Side-chain swaps in a nanobody against a gamma-glutamylcyclotransferase family protein

The target was a gamma-glutamylcyclotransferase family protein from Alphaproteobacteria, possibly a single domain of it.

Target sequence: MTHRVFVYGTLKSGFPNHHLLKGCECFGGAASVPTYKMIENGFPVILPDPQGKPLAGEIYTVDDETLARLDRLEREGSSYDRKLIDVTLQLASGERLPTKAFIYVGREERFGRAFARGPFYETVNERGELDWKAGA

Starting nanobody, numbered sequentially along the chain: DVQLVESGGGLVQAGGSLGLSCAASGTTISNHYVGWYRQAPGKQREMVATSFDGFPPRYADSAKGRFTISRDNAKNTVYLQMNSLKPEDTAVYYCNYVRFSPGKPGIQYWGQGTQVTVSS

This is the structural model for those sequences.
Amino acid sequence: MTHRVFVYGTLKSGFPNHHLLKGCECFGGAASVPTYKMIENGFPVILPDPQGKPLAGEIYTVDDETLARLDRLEREGSSYDRKLIDVTLQLASGERLPTKAFIYVGREERFGRAFARGPFYETVNERGELDWKAGA
Amino acid sequence: DVQLVESGGGLVQAGGSLGLSCAASGTTISNHYVGWYRQAPGKQREMVATSFDGFPPRYADSAKGRFTISRDNAKNTVYLQMNSLKPEDTAVYYCNYVRFSPGKPGIQYWGQGTQVTVSS
């Protein structure tokens, strides 16, 4: 069985954990439809927030074994929850293609205090999407 | 090289049916956006139908209820079944495939097109 995963942090191309996606097909640049706030703690953590921003990221197609490895990296059910969300893929023509992908979202009970304190990561790309860059 | 070869176009009477095929080579269509666009004389190219694995097909309003996009990933082929054809459906029909790269916008690849002519 294959799944689509939207990655916005350390799993992105050129980032430390990307090796877990070795051999997986990439679906280029994408943006989340839901909005989030983000904090940085050596790695990005997001929580849903209607006053937040869309995320910039990448989509990969993964099999069940790779998804299980990603769940272990993200400590799914403990630190992060895997959720299915709406995303858009950007075409060079300017057309946006709707699709769905899994995302790893921080758990409120794990990160809520950190989010209450801030500061929030606020670097955006030219489309106003949060674009995490390590050490930014 | 990615190549898309459309076939199945031709002349058909209004109310008739026609099936188009698009054979892809140099890539696989599995887990990719594929679709059919058309361009009538003097008009801009317009989307007719798109398919992405795991999601319902999308159709232009002019095609909904009459046209059906399908794919056979094992044969690397995309199809468009066109029923209840009207003279307004006369156009060159193009197969489309979208290629993605990390962090970049997707690039559309096109076939040479196949002519569909619907006579009254």

All structures were predicted and all binding outcomes were computed from their interfaces, so nothing here was measured.

Mutant 1. F55D was predicted to bind much better than the starting nanobody. In CDR2, F55 had rested against target R4, T99 and K100, whereas D55 formed a salt bridge with R4 and a hydrogen bond to T99. A carboxylate probably suited this basic, polar patch better than an aromatic ring did. The mutant became the template, the design on which further swaps were made.

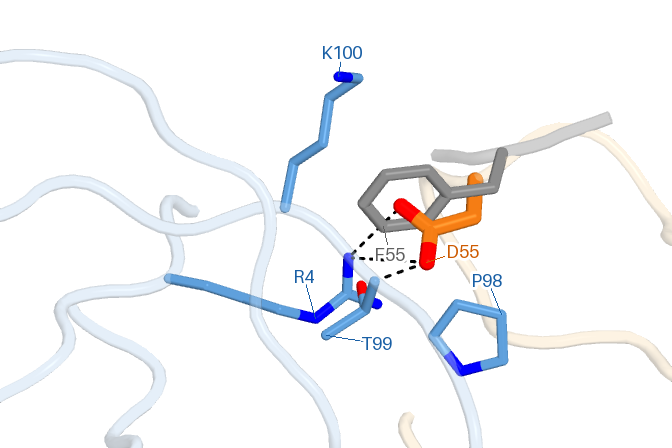
Binder swap F55D near target R4, T99 and K100, with the old side chain in gray, the new one in orange and target residues in blue. Only one of the repeated predictions is pictured each time, with dashes for its possible hydrogen bonds; a bond that most other predictions lack is treated as absent in the text.

Mutant 2. With F100V/S101L/G106S, all in CDR3, the modelled interface deteriorated sharply. In the template, F100 lay against target F27, G28, L89 and L91, S101 only grazed the target, and the backbone of G106 hydrogen-bonded to the backbone of target Q90 and A92. The mutant could not be placed reliably, so its contacts were unknown. Lost hydrophobic bulk at 100 and an added side chain at 106 were both plausible causes. The template was retained.

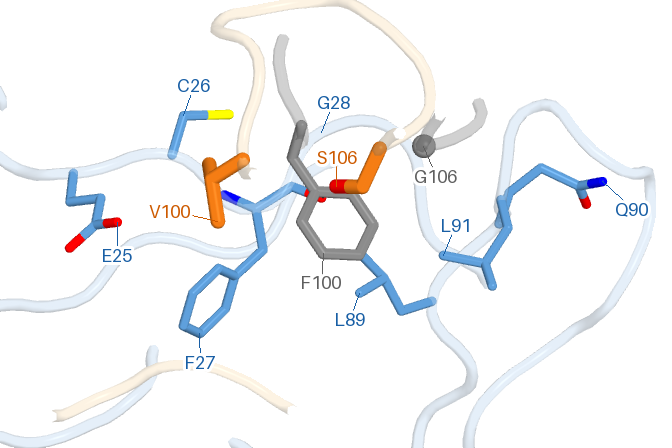
Binder swaps F100V and G106S beside target F27, G28, L89, Q90 and L91.

Mutant 3. P105L/Q108V, also in CDR3, was expected to be a weaker binder than the template. L105 kept the proline's contacts with target Q90, L91 and A92. Q108 had leaned on target L91 and hydrogen-bonded to S93, but the shorter, nonpolar V108 lost that bond and hardly reached L91. This loss, or the removal of proline's restraint on the loop, may have outweighed a contact gained between binder N31 and target F27. Neither swap was kept.

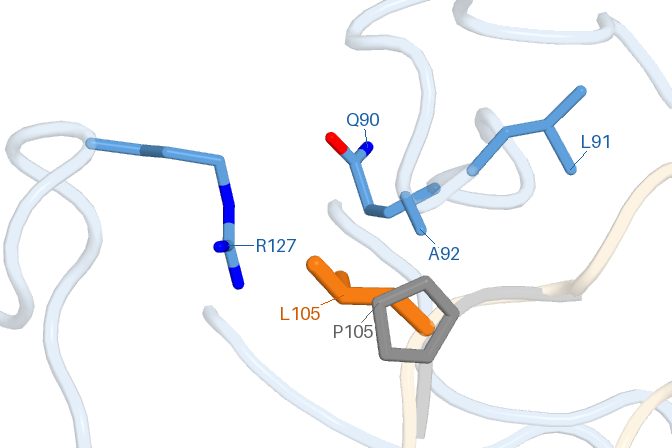
Binder swap P105L beside target Q90, L91 and A92.

Mutant 4. N31R/F100W was a better predicted binder than the template. In CDR1, N31 had only brushed target E25 and F27, whereas the longer, positively charged R31 formed a salt bridge with E25. In CDR3, W100 covered the same target residues as the phenylalanine (F27, G28, L89 and L91) with a larger ring system, and binder P102 gained contact with target S13. The new charge pair and the broader aromatic surface could each have helped. Both swaps entered the template.

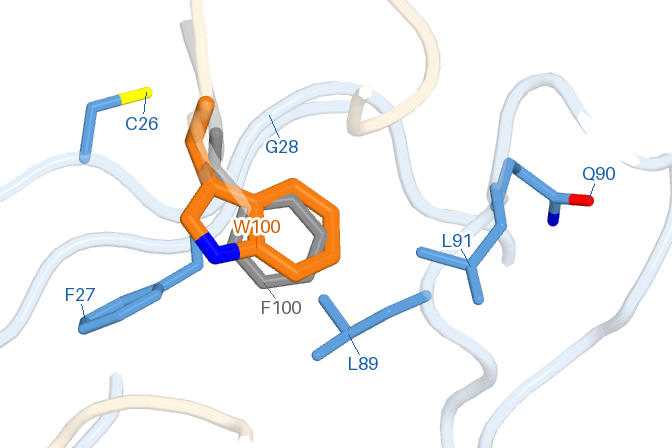
Binder swap F100W among target F27, G28, L89 and L91.

Mutant 5. I107V left the modelled interface essentially unchanged. Isoleucine and valine alike made only marginal contact with target A92, suggesting that this CDR3 side chain contributed little. The template kept I107.

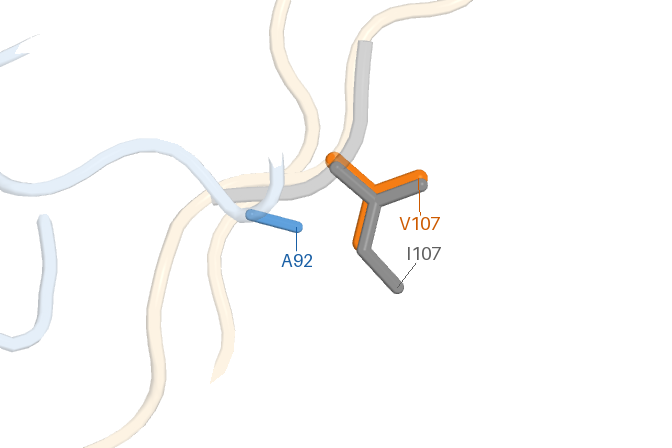
Binder swap I107V next to target A92.

Mutant 6. G54R/I107V was predicted to bind about as well as the template. G54, in CDR2, had made no persistent contact, while R54 hydrogen-bonded to the backbone of target T2. The neighboring binder D53 exchanged its backbone hydrogen bond to target R4 for a salt bridge with the same residue, and V107 lost its faint contact with target A92. The added polar contacts brought no evident net benefit, and the template stood.

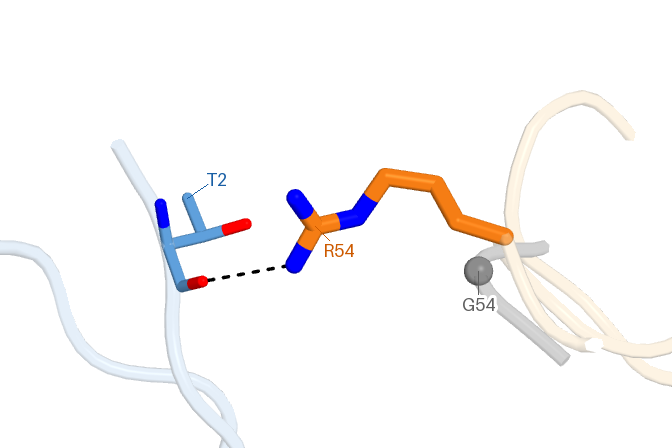
Binder swap G54R next to target T2.

Mutant 7. F52L/S101P/G106I was expected to be a far weaker binder than the template. F52, in CDR2, had nestled among target R4, F27, L89 and T99, while in CDR3, S101 was peripheral and G106 bonded to the target backbone. No dependable binding arrangement emerged for the mutant. Shrinking the side chain at 52, stiffening the loop with proline or replacing the flexible glycine could each have been responsible. All three swaps were dropped.

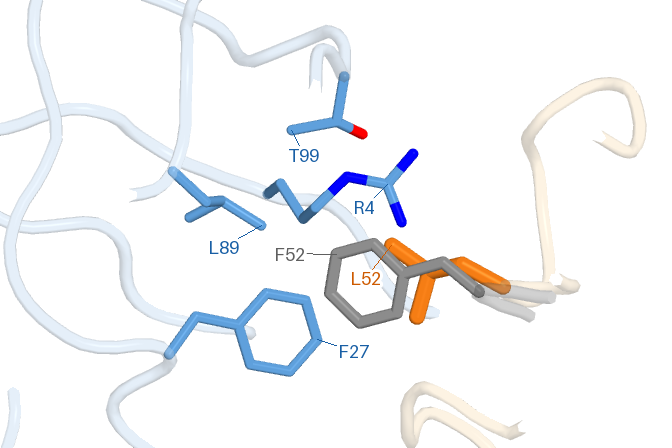
Binder swap F52L among target R4, F27, L89 and T99.

Mutant 8. The modelled interface deteriorated with D55Q/S101M. The neutral Q55 still touched target T99 but made neither the aspartate's hydrogen bond to it nor the salt bridge with target R4. M101, like the serine, merely skimmed target C26, G28 and G29. Although the swaps were not separated, the lost charge pair was the likelier cause, in agreement with mutant 1. The template was unchanged.

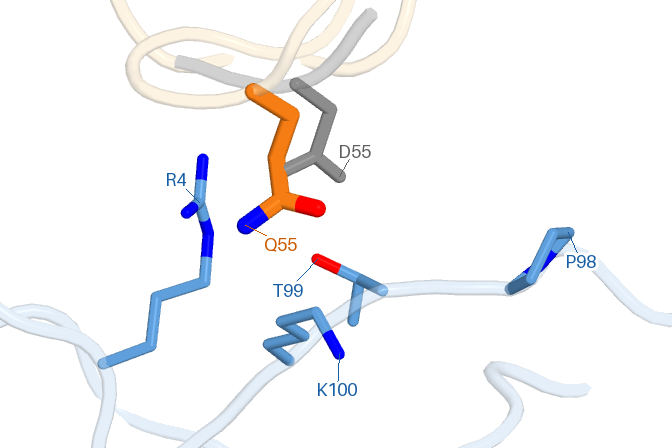
Binder swap D55Q near target R4, T99 and K100.

Mutant 9. H32N/G54R/S101E was predicted to bind better than the template. In CDR1, H32 had hydrogen-bonded to target E25, whereas N32 settled against target F27. R54 again bonded to the backbone of target T2, and binder D53 again switched to a salt bridge with target R4. E101 stayed at the margin, near target G28 and G29. Because the same CDR2 changes had brought no gain in mutant 6, H32N, S101E or the combination may have mattered, but the contacts did not settle which. All three swaps were carried into the template.

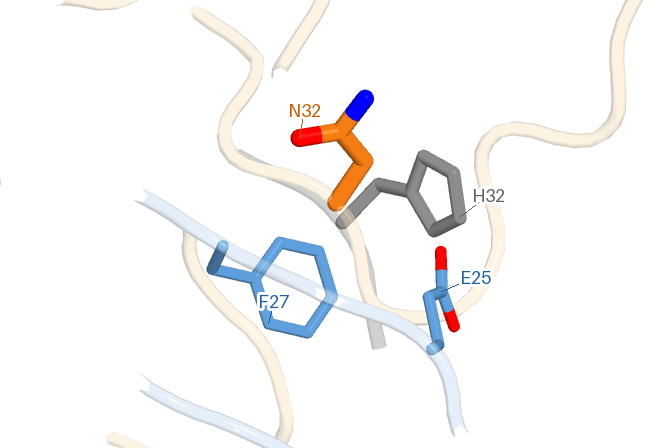
Binder swap H32N beside target E25 and F27.

Mutant 10. R31I/F52L/P102R was a poorer predicted binder than the new template. R31 had paired with target E25 and lain along T61, whereas I31 made no lasting contact. L52 still met target R4, L89 and T99 but no longer reached F27. In CDR3, R102 kept the proline's contacts with target S13 and C26, yet binder W100 and G103 lost theirs with target G28. Binder D53 also reverted from its salt bridge to a backbone hydrogen bond with target R4. The lost charge pairs and packing probably outweighed a few hydrogen bonds gained elsewhere, and the swaps were not adopted.

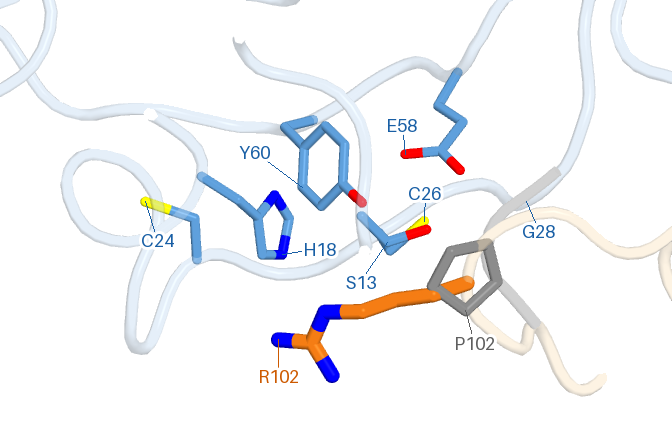
Binder swap P102R near target S13, C26 and G28.

Mutant 11. V98S was predicted to bind worse than the template. V98, at the base of CDR3, had pressed against target L91, which the small, polar serine scarcely contacted. Binder W100 gained a hydrogen bond to the backbone of target Q90 and a contact with L97, but these apparently did not make up for the lost nonpolar packing. Valine was retained.

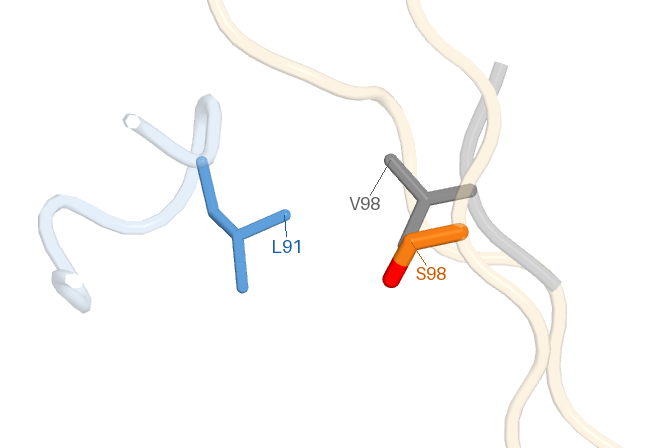
Binder swap V98S next to target L91.

Mutant 12. With F52R/K104W, the modelled interface deteriorated markedly. R52 kept contact with target F27 and gained a salt bridge with E25 and a hydrogen bond to T61, but it left L89 and T99 and brought its positive charge close to target R4. The nanobody shifted on the target, and binder N32, D53 and G103 lost their contacts with target F27, R4 and G28, respectively. In CDR3, W104 preserved the lysine's backbone hydrogen bond with target G29. Repulsion and lost packing at 52 were the more likely explanation, although that swap was not tested alone. The template stayed as it was.

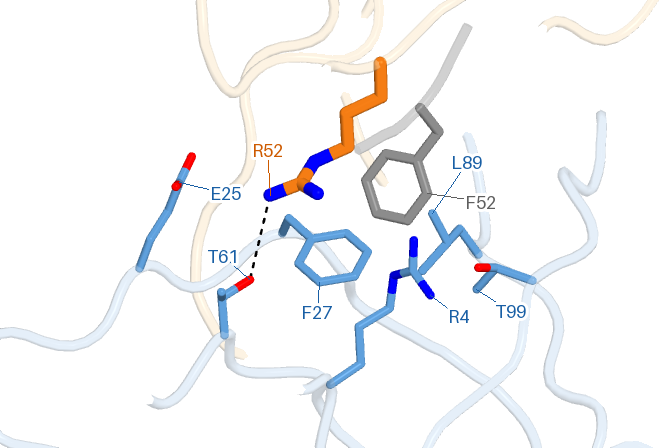
Binder swap F52R among target R4, E25, F27, T61, L89 and T99.

Mutant 13. G106N was expected to be a weaker binder than the template. N106 kept the glycine's backbone hydrogen bond with target A92 but lost the one with Q90. It also touched target G28 and L91 and bonded to the backbone of G29, while binder W100 lost contact with target F27, L89 and L91. The new side chain seemed to intrude on the tryptophan's space, at a cost that added CDR1 contacts did not repay. Glycine was kept.

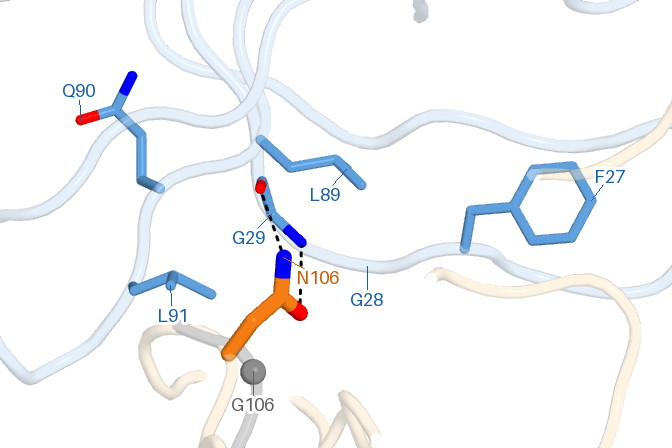
Binder swap G106N among target G28, G29, Q90 and L91.

Mutant 14. G106Y was a much poorer predicted binder than the template. Where glycine had bonded to the backbone of target Q90 and A92, the model could not position the mutant with any certainty. Every mutant with a side chain at 106 had fared worse, suggesting that this site needed glycine's small size or backbone freedom. The swap was discarded.

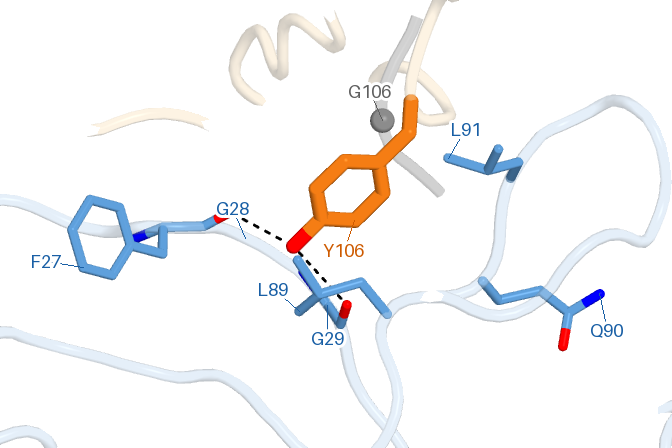
Binder swap G106Y near target F27, G28, L89, Q90 and L91.

Mutant 15. W100L was predicted to bind far worse than the template. Of the tryptophan's contacts with target F27, G28, L89 and L91, leucine kept only F27. Binder N32, P102 and G103 also lost contacts with target F27, S13 and G28, respectively, although R54 and Q108 gained hydrogen bonds. Hydrophobicity alone appeared insufficient here, probably because a broad ring was needed to span the patch and support the loop. W100 was retained.

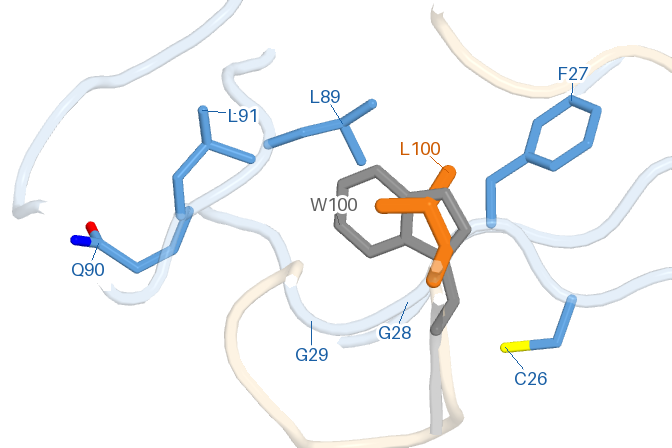
Binder swap W100L among target F27, G28, L89 and L91.

The best design overall was mutant 9, which carried N31R/H32N/G54R/F55D/F100W/S101E. It had a confidently modelled interface and was predicted to bind far better than the starting nanobody.

Final sequence: DVQLVESGGGLVQAGGSLGLSCAASGTTISRNYVGWYRQAPGKQREMVATSFDRDPPRYADSAKGRFTISRDNAKNTVYLQMNSLKPEDTAVYYCNYVRWEPGKPGIQYWGQGTQVTVSS

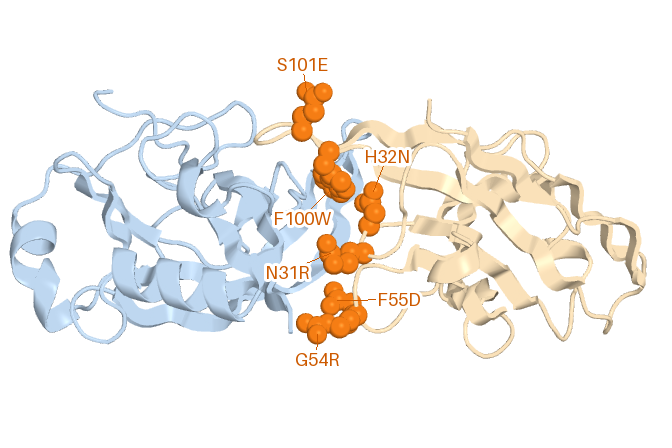
The final complex, with the target in pale blue, the binder in pale orange and side chains that differ from the start as orange spheres.

The predictions favored a binder that covered the hydrophobic strand surface at target F27, L89 and L91, with a large aromatic at 100, a nonpolar valine at 98 and, less directly tested, phenylalanine at 52. Glycine at binder 106 was preferred, apparently letting CDR3 pair with the backbone of target Q90 and A92 without crowding W100. Around this core, the models favored complementary charges: aspartate at binder 55, alongside D53, facing target R4, and arginine at binder 31 facing target E25. Support for R31, W100 over phenylalanine, N32, R54, E101, P105 and Q108 came only from combined swaps, and binder position 107 made little difference. The predictions disfavored a side chain at binder 106, an aliphatic residue at 100, a small polar one at 98, an uncharged one at 55 and, tentatively, a positive charge at 52 beside target R4.